Editing a minibinder against SecB

The target was the preprotein translocase subunit SecB from Micromonosporaceae.

Target sequence: MTSKTVSSFAEFITLLSLKNVRVYEVSARRRDGFDTEEVPVDDGFSDLHVQQGISDEGFTFRARIEIRSERAIIRSDVAAIFEVAEEISRPPNEVLDEFAHEAGLPATMPYLRVYVQQAARLIGVSAPLIKHYWGSEMRQLEMRHDKPQDDEEDPEMLGQ

Starting binder sequence: MIVKIIRENGKVYIIVEDDGREVVKVFITEDEVRILPPYDDDNVAPPELVEKVLELVEEVLRE

A model of the two together, with the target as the first chain:
């Protein structure tokens, strides 16, 4: 019996319901000049990396943000796990790209934003300007969907 | 649920266990805080636990 093929975003989202959110990292480190890491420093800089696919847990959308400023490096890494109503094959990339923008980021970004702010508070620095990016820069925010993978031999990588 | 707080050499380690399994680890130094999932992927922390851990870390830092 073969998995269903999903051909559109509208069809895809009818099969999903948000089941869970998981937190993979919340961290912040103050920069004090002792750290030899060379980082382009811009108070508005954000790095957003996303990864999505199908696994035995359902459909996963994982997002990681790293904020680098003069005073700190702050990270937050979460995943939204969606229950899939029926067995499906991996949707086409254009469907997944639309999903990431329209559903995946909205499901994860509130967590990412709050954790960045909380982590900054814990080390005594001002929270980075994530709201500034979301308010004025959202249309320009670039998601990085792939890491250079390989894939570690993967017939079992996310998505099958 | 058990919370272990270990203070050593100016560093603080917090280990949260549930039913004998580590579910959250926290590492705190003078200039860094890290809240990490357990080693086992299957016990990755839910947001509500992370929120409580953040409150605990804030109290630890206030001391």

All structures and effects on binding described here were computed by a predictive model, not measured.

The first candidate carried Leu36→Ile in the binder's fourth strand, where leucine lay against target Glu25. It ranked lower than its parent, the starting design. Isoleucine only grazed target Tyr24 and Glu25, suggesting that a side chain branched nearer the backbone reached this surface less well.

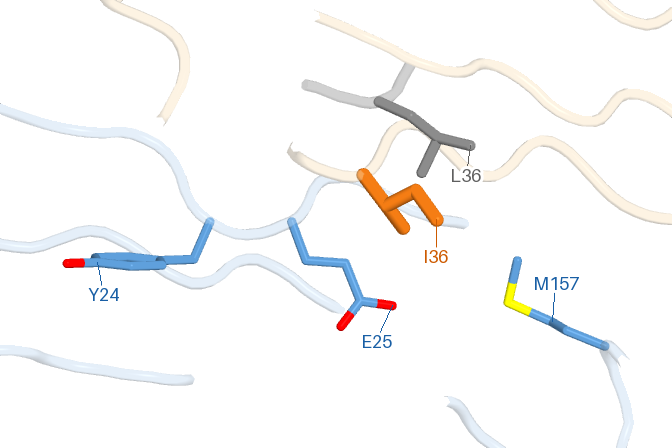
Leu36→Ile near target Tyr24, Glu25 and Met157, with the old side chain in gray, the new one in orange and target residues in blue. Here and below, any dashes link polar atoms that lie close in one sampled model; the description keeps to bonds found in a majority of the models.

Asp31→Glu lengthened a loop residue that rested on target Arg30, shared a backbone hydrogen bond with it and sat near the like charge of target Asp32. The predicted effect was negative. Glutamate kept the hydrogen bond but not the packing, so the longer acid may have fitted less closely.

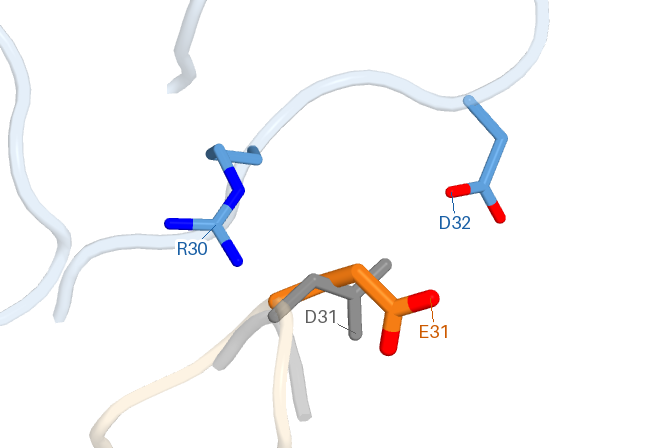
Asp31→Glu with target Arg30 and Asp32.

Asp41→Thr and Leu61→Thr came together. The loop aspartate had no lasting contact with the target, while the leucine, on the binder's helix, touched target Leu122. This candidate came out behind in the prediction. Thr41 remained unengaged and Thr61 scarcely reached Leu122; elsewhere, binder Val33 gained contact with target Ala28 and binder Arg34 lost its salt bridge to target Glu25. Reduced hydrophobic cover of Leu122 was a plausible cause, although neither edit was tested alone.

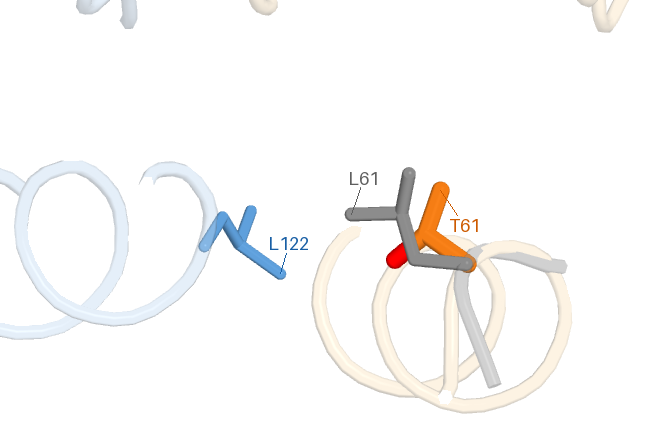
Leu61→Thr beside target Leu122.

Glu32→Lys reversed the charge of a fourth-strand residue lying against target Arg29. By the model, the candidate was less likely to bind. Yet lysine kept that contact and formed salt bridges with Glu152 and Asp154 in the target's acidic tail. Binder Tyr13 and Phe27 also met target Glu156, and binder Arg34 paired with target Asp150. Contacts with a probably flexible tail may have been too weak to offset a positive charge beside Arg29.

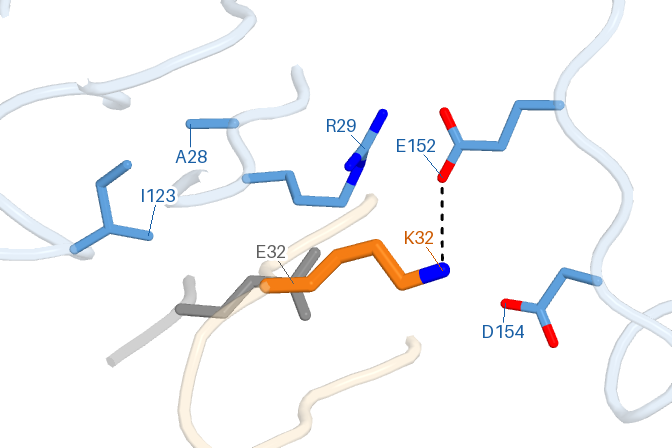
Glu32→Lys among target Ala28, Arg29, Ile123, Glu152 and Asp154.

In the helix, Val50→Trp enlarged a side chain nestled against target Val23 and Tyr115. The candidate ranked below the parent. Tryptophan spread along the target strand from Val23 to Val26, and binder Ala45 lost its backbone hydrogen bond to target Val23. The bulky ring probably wedged the neighbouring backbones apart.

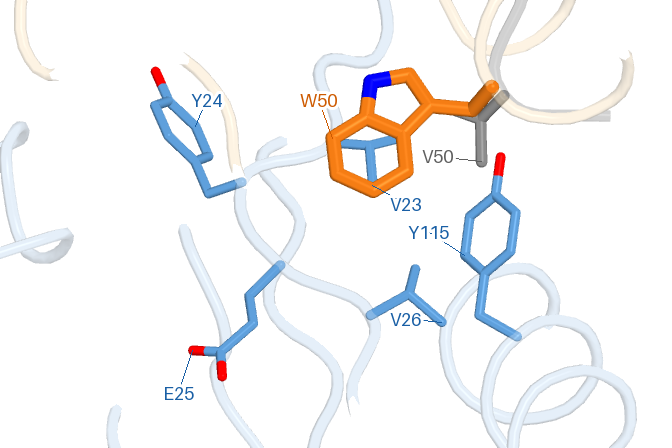
Val50→Trp with target Val23, Tyr24, Glu25, Val26 and Tyr115.

The next candidate combined Asp31→Pro, at the backbone link to target Arg30, with Val57→Tyr, at a helix contact with target Leu122. It fell far behind in the prediction, and the model could not place the binder reliably. Proline has no amide hydrogen to donate and tyrosine needs much more room than valine, so either edit could have disrupted the fit.

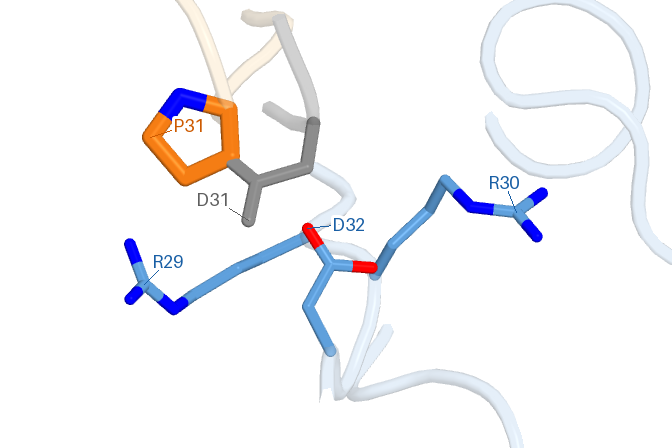
Asp31→Pro near target Arg29, Arg30 and Asp32.

Ala45→Arg altered the loop residue whose backbone was hydrogen-bonded to that of target Val23. Its predicted effect was negative. Arginine preserved the bond and added packing against Val23, while the salt bridge from binder Arg34 to target Glu25 disappeared. These changes did not clearly explain the result, though a charged group may have been poorly suited to the hydrophobic valine.

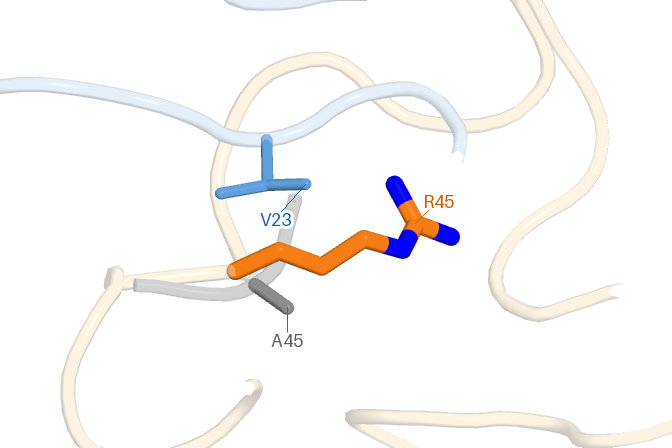
Ala45→Arg beside target Val23.

Glu30→Trp was paired with Leu36→Arg. The loop glutamate had a backbone hydrogen bond to target Arg30, and the leucine touched target Glu25. The candidate ranked about level with the parent, which was retained. The binder shifted, bringing Trp30 against target Gly33, while Arg36 touched Glu25 and formed a salt bridge with target Glu153. Gains and losses may have cancelled.

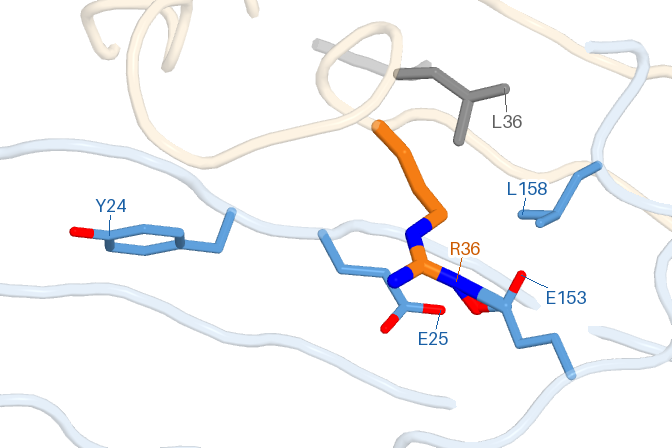
Leu36→Arg with target Tyr24, Glu25, Glu153 and Leu158.

Ile35→Tyr and Pro47→Ile followed. The strand isoleucine engaged target Val26 through both backbone hydrogen bonding and packing, and the proline, early in the helix, lay on target Val21 and Tyr111. The model judged this candidate much less likely to bind and gave no dependable arrangement of the complex. Tyrosine may have crowded the paired strands, or the helix may have needed proline's compact ring; the effects could not be separated.

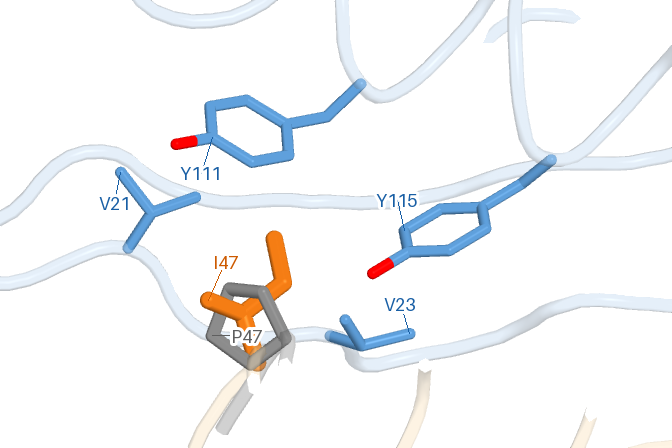
Pro47→Ile among target Val21, Val23, Tyr111 and Tyr115.

Another candidate joined Val33→Ser to Leu36→Ile. The strand valine paired its backbone with target Ala28 and touched target Leu122, while the leucine lay on target Glu25. The predicted effect was strongly negative, leaving the binder's position uncertain. Since Leu36→Ile alone had cost less, serine probably added to the damage by removing hydrophobic contact with Leu122 and favoring a strand less than valine does.

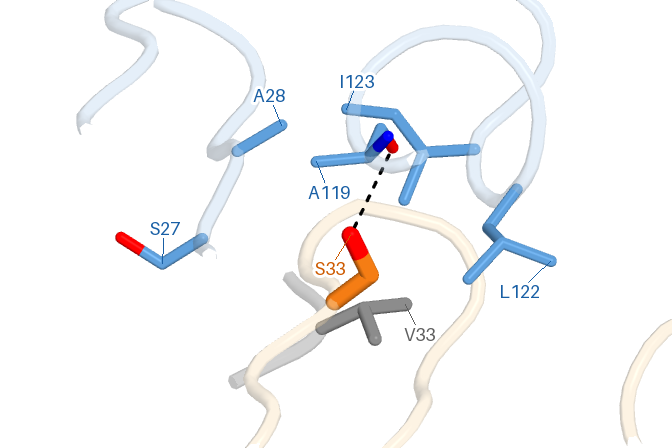
Val33→Ser with target Ser27, Ala28, Ala119, Leu122 and Ile123.

Val57→Leu and Glu58→Gln changed adjacent helix residues that both touched target Leu122, the glutamate also forming a salt bridge with target Arg121. The candidate ranked far lower, and no trustworthy complex emerged. Although both edits were chemically conservative, leucine changed the shape offered to Leu122 and glutamine removed the charge facing Arg121. Either or both could have been responsible.

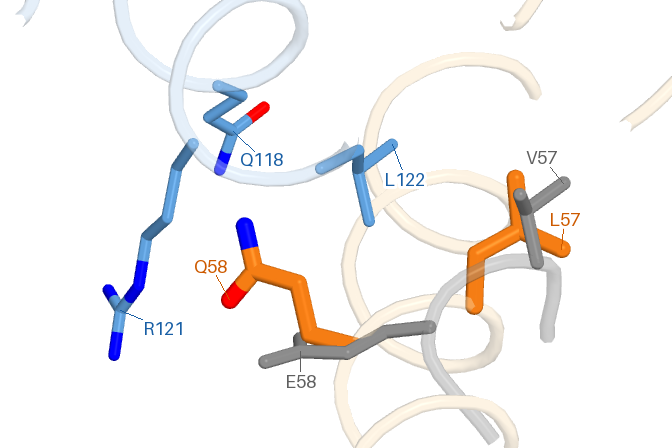
Val57→Leu and Glu58→Gln near target Gln118, Arg121 and Leu122.

Val44→Phe was made in a loop of the still unchanged starting design, where valine touched target Arg22 and Tyr24. The candidate came out far ahead in the prediction and became the parent. Phenylalanine had the same partners, so the gain probably came from a better fit, a flat ring being well suited to lie against arginine and tyrosine. The salt bridge between binder Arg34 and target Glu25 was lost here too, which suggested that it was dispensable.

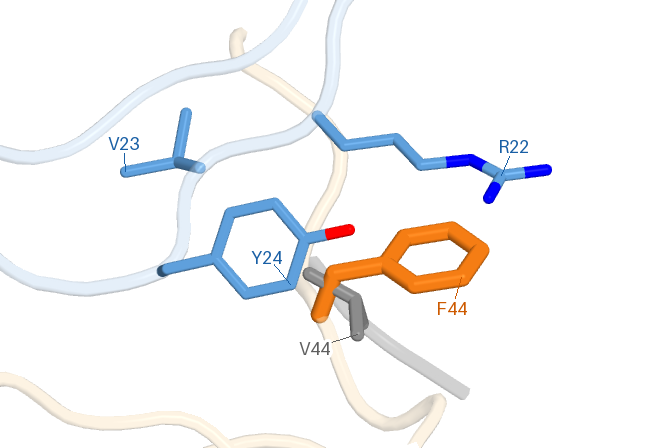
Val44→Phe with target Arg22, Val23 and Tyr24.

On this parent, Glu30→Gln and Asp31→Tyr replaced loop acids that each had a backbone hydrogen bond to target Arg30. Asp31 also rested on that arginine and now formed a salt bridge with it. The predicted effect was about neutral, and neither edit was kept. Gln30 made no persistent contact, while Tyr31 preserved both backbone bonding and packing. These seemed to matter more at position 31 than a negative charge.

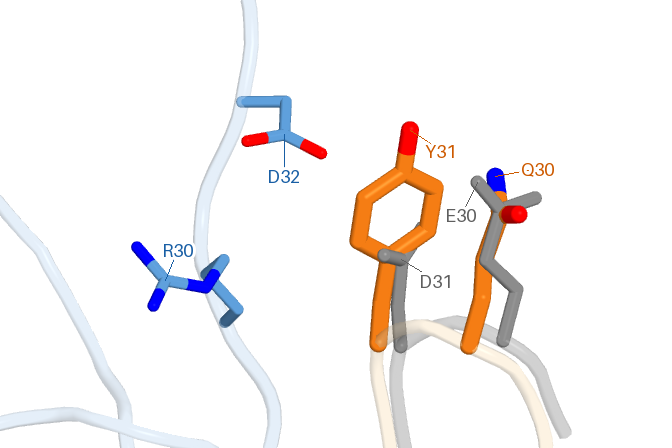
Glu30→Gln and Asp31→Tyr near target Arg30 and Asp32.

Pro37→Gly came with Glu51→Gln. The proline, at the end of the fourth strand, leaned on target Tyr24, and the helix glutamate had no regular partner on the target. This candidate ranked far higher and became the parent. The binder settled into a shifted position, with Gly37 bonded backbone to backbone with Tyr24 and Gln51 hydrogen-bonded to target Gln118. Binder Tyr39 took over from Phe44 against Tyr24, and binder Asp41 gained a backbone hydrogen bond to target Arg22, though it approached the like charge of target Glu57. Glycine supplies the amide hydrogen that proline lacks and plausibly extended the strand pairing, but the glutamine could also have accounted for the gain.

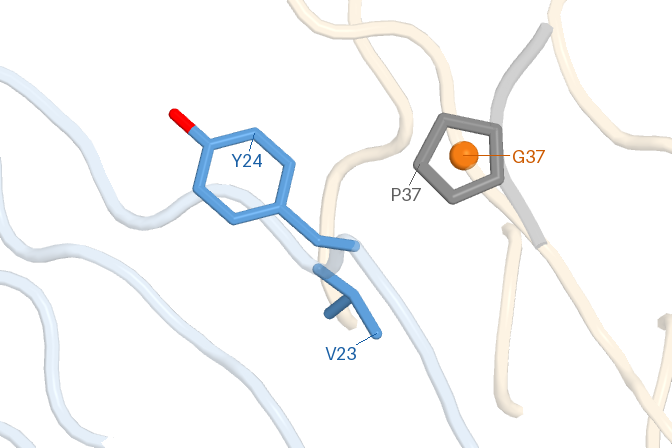
Pro37→Gly with target Val23 and Tyr24, the old binder superimposed on the new pose.

Pro38→Met changed the neighbouring loop residue, which only brushed target Tyr24. The candidate came out about even in the prediction and was not carried forward. Methionine found no stable partner. Binder Tyr39 gained hydrogen bonds to target Arg22 and Glu57 as binder Asp41 let go of both, so the loop appeared to exchange one set of contacts for another of similar worth.

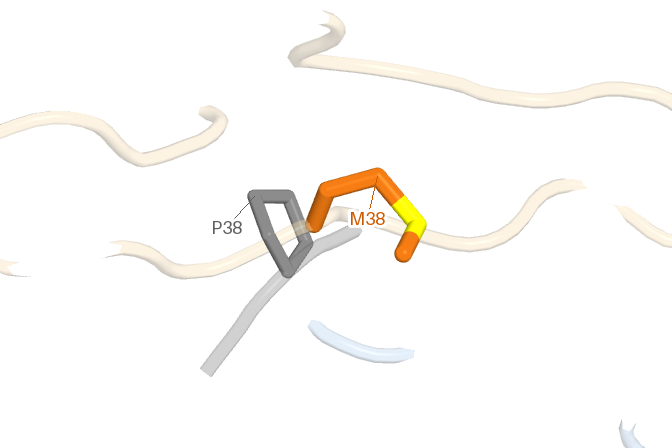
Pro38→Met, with no target residue near enough to be drawn.

Ile35→Lys and Pro47→Val replaced the strand residue paired with target Val26 and the helix residue now seated on target Val21, Val23 and Tyr111. By the model, binding became far less likely, and the binder had no well-defined placement. Lysine would have brought a charge to a hydrophobic contact, and valine may have fitted less well than proline. Because these positions again changed together, neither could be singled out.

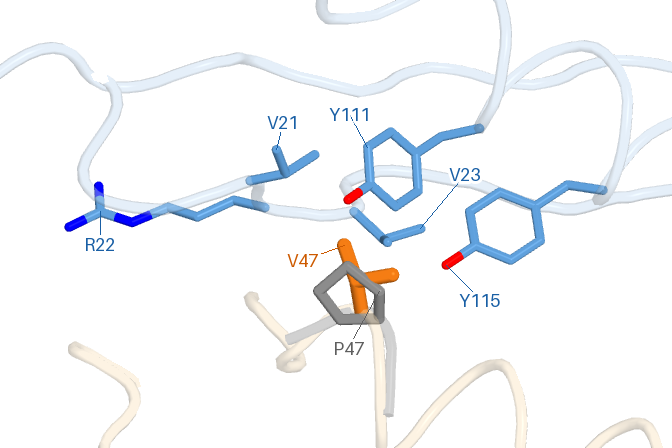
Pro47→Val among target Val21, Arg22, Val23, Tyr111 and Tyr115.

Glu32→Leu removed the charge from the strand residue touching target Arg29. The ranking was essentially unchanged, and the parent stayed. Leucine lay against Arg29 as glutamate had. Taken with the earlier lysine, this suggested that the position did not need an acid but disfavored a positive charge.

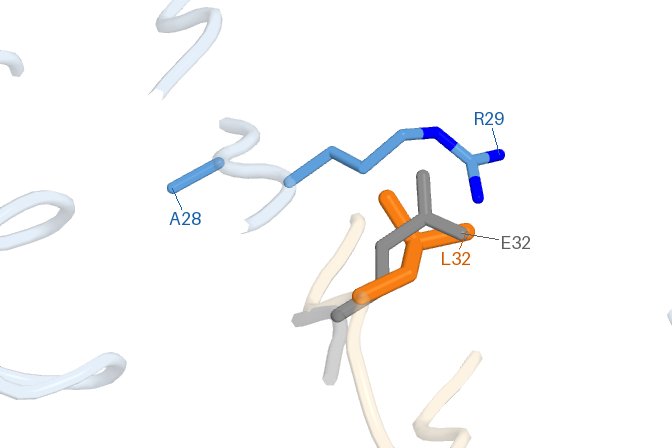
Glu32→Leu beside target Ala28 and Arg29.

The best design overall carried Pro37→Gly, Val44→Phe and Glu51→Gln. It ranked far above the starting design, and its interface was predicted with confidence.

Final binder sequence: MIVKIIRENGKVYIIVEDDGREVVKVFITEDEVRILGPYDDDNFAPPELVQKVLELVEEVLRE

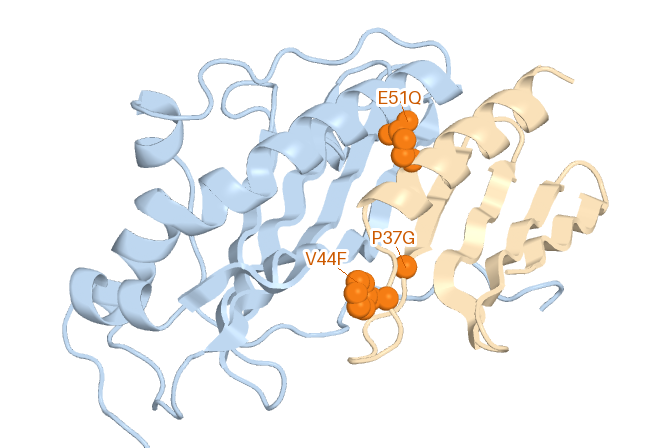
The whole final complex, with the target in pale blue, the binder in pale orange and side chains that differ from the start as orange spheres.

The predictions favored a binder that paired its backbone along the target's exposed strand: binder Asp31, Val33, Ile35, Gly37 and Ala45 met target Arg30, Ala28, Val26, Tyr24 and Val23, respectively. The clearest side-chain preference was an aromatic ring at binder position 44, beside target Arg22. Glycine at 37 and glutamine at 51, the latter reaching target Gln118, were favored as a pair.

They also favored closely fitting hydrophobic side chains alongside the paired strands. Binder Ile35 covered target Val26, binder Pro47, Val50 and Leu54 followed target Tyr111, Tyr115 and Gln118, and binder Val33, Val57 and Leu61 gathered with Glu58 around target Leu122. Binder positions 30 and 38 appeared more permissive, and 31 and 32 accepted tyrosine and leucine, respectively.

The predictions argued against tryptophan at binder position 50, positive charges at 32 or 45, glutamate at 31 and isoleucine at 36. On the less certain evidence of paired edits, they also disfavored small polar residues at 33 or 61, proline at 31, and replacing Ile35 and Pro47 or Val57 and Glu58. Added salt bridges to the target's acidic tail came with no predicted gain; the model preferred uninterrupted backbone pairing, flanked by hydrophobic side chains sized to the space available.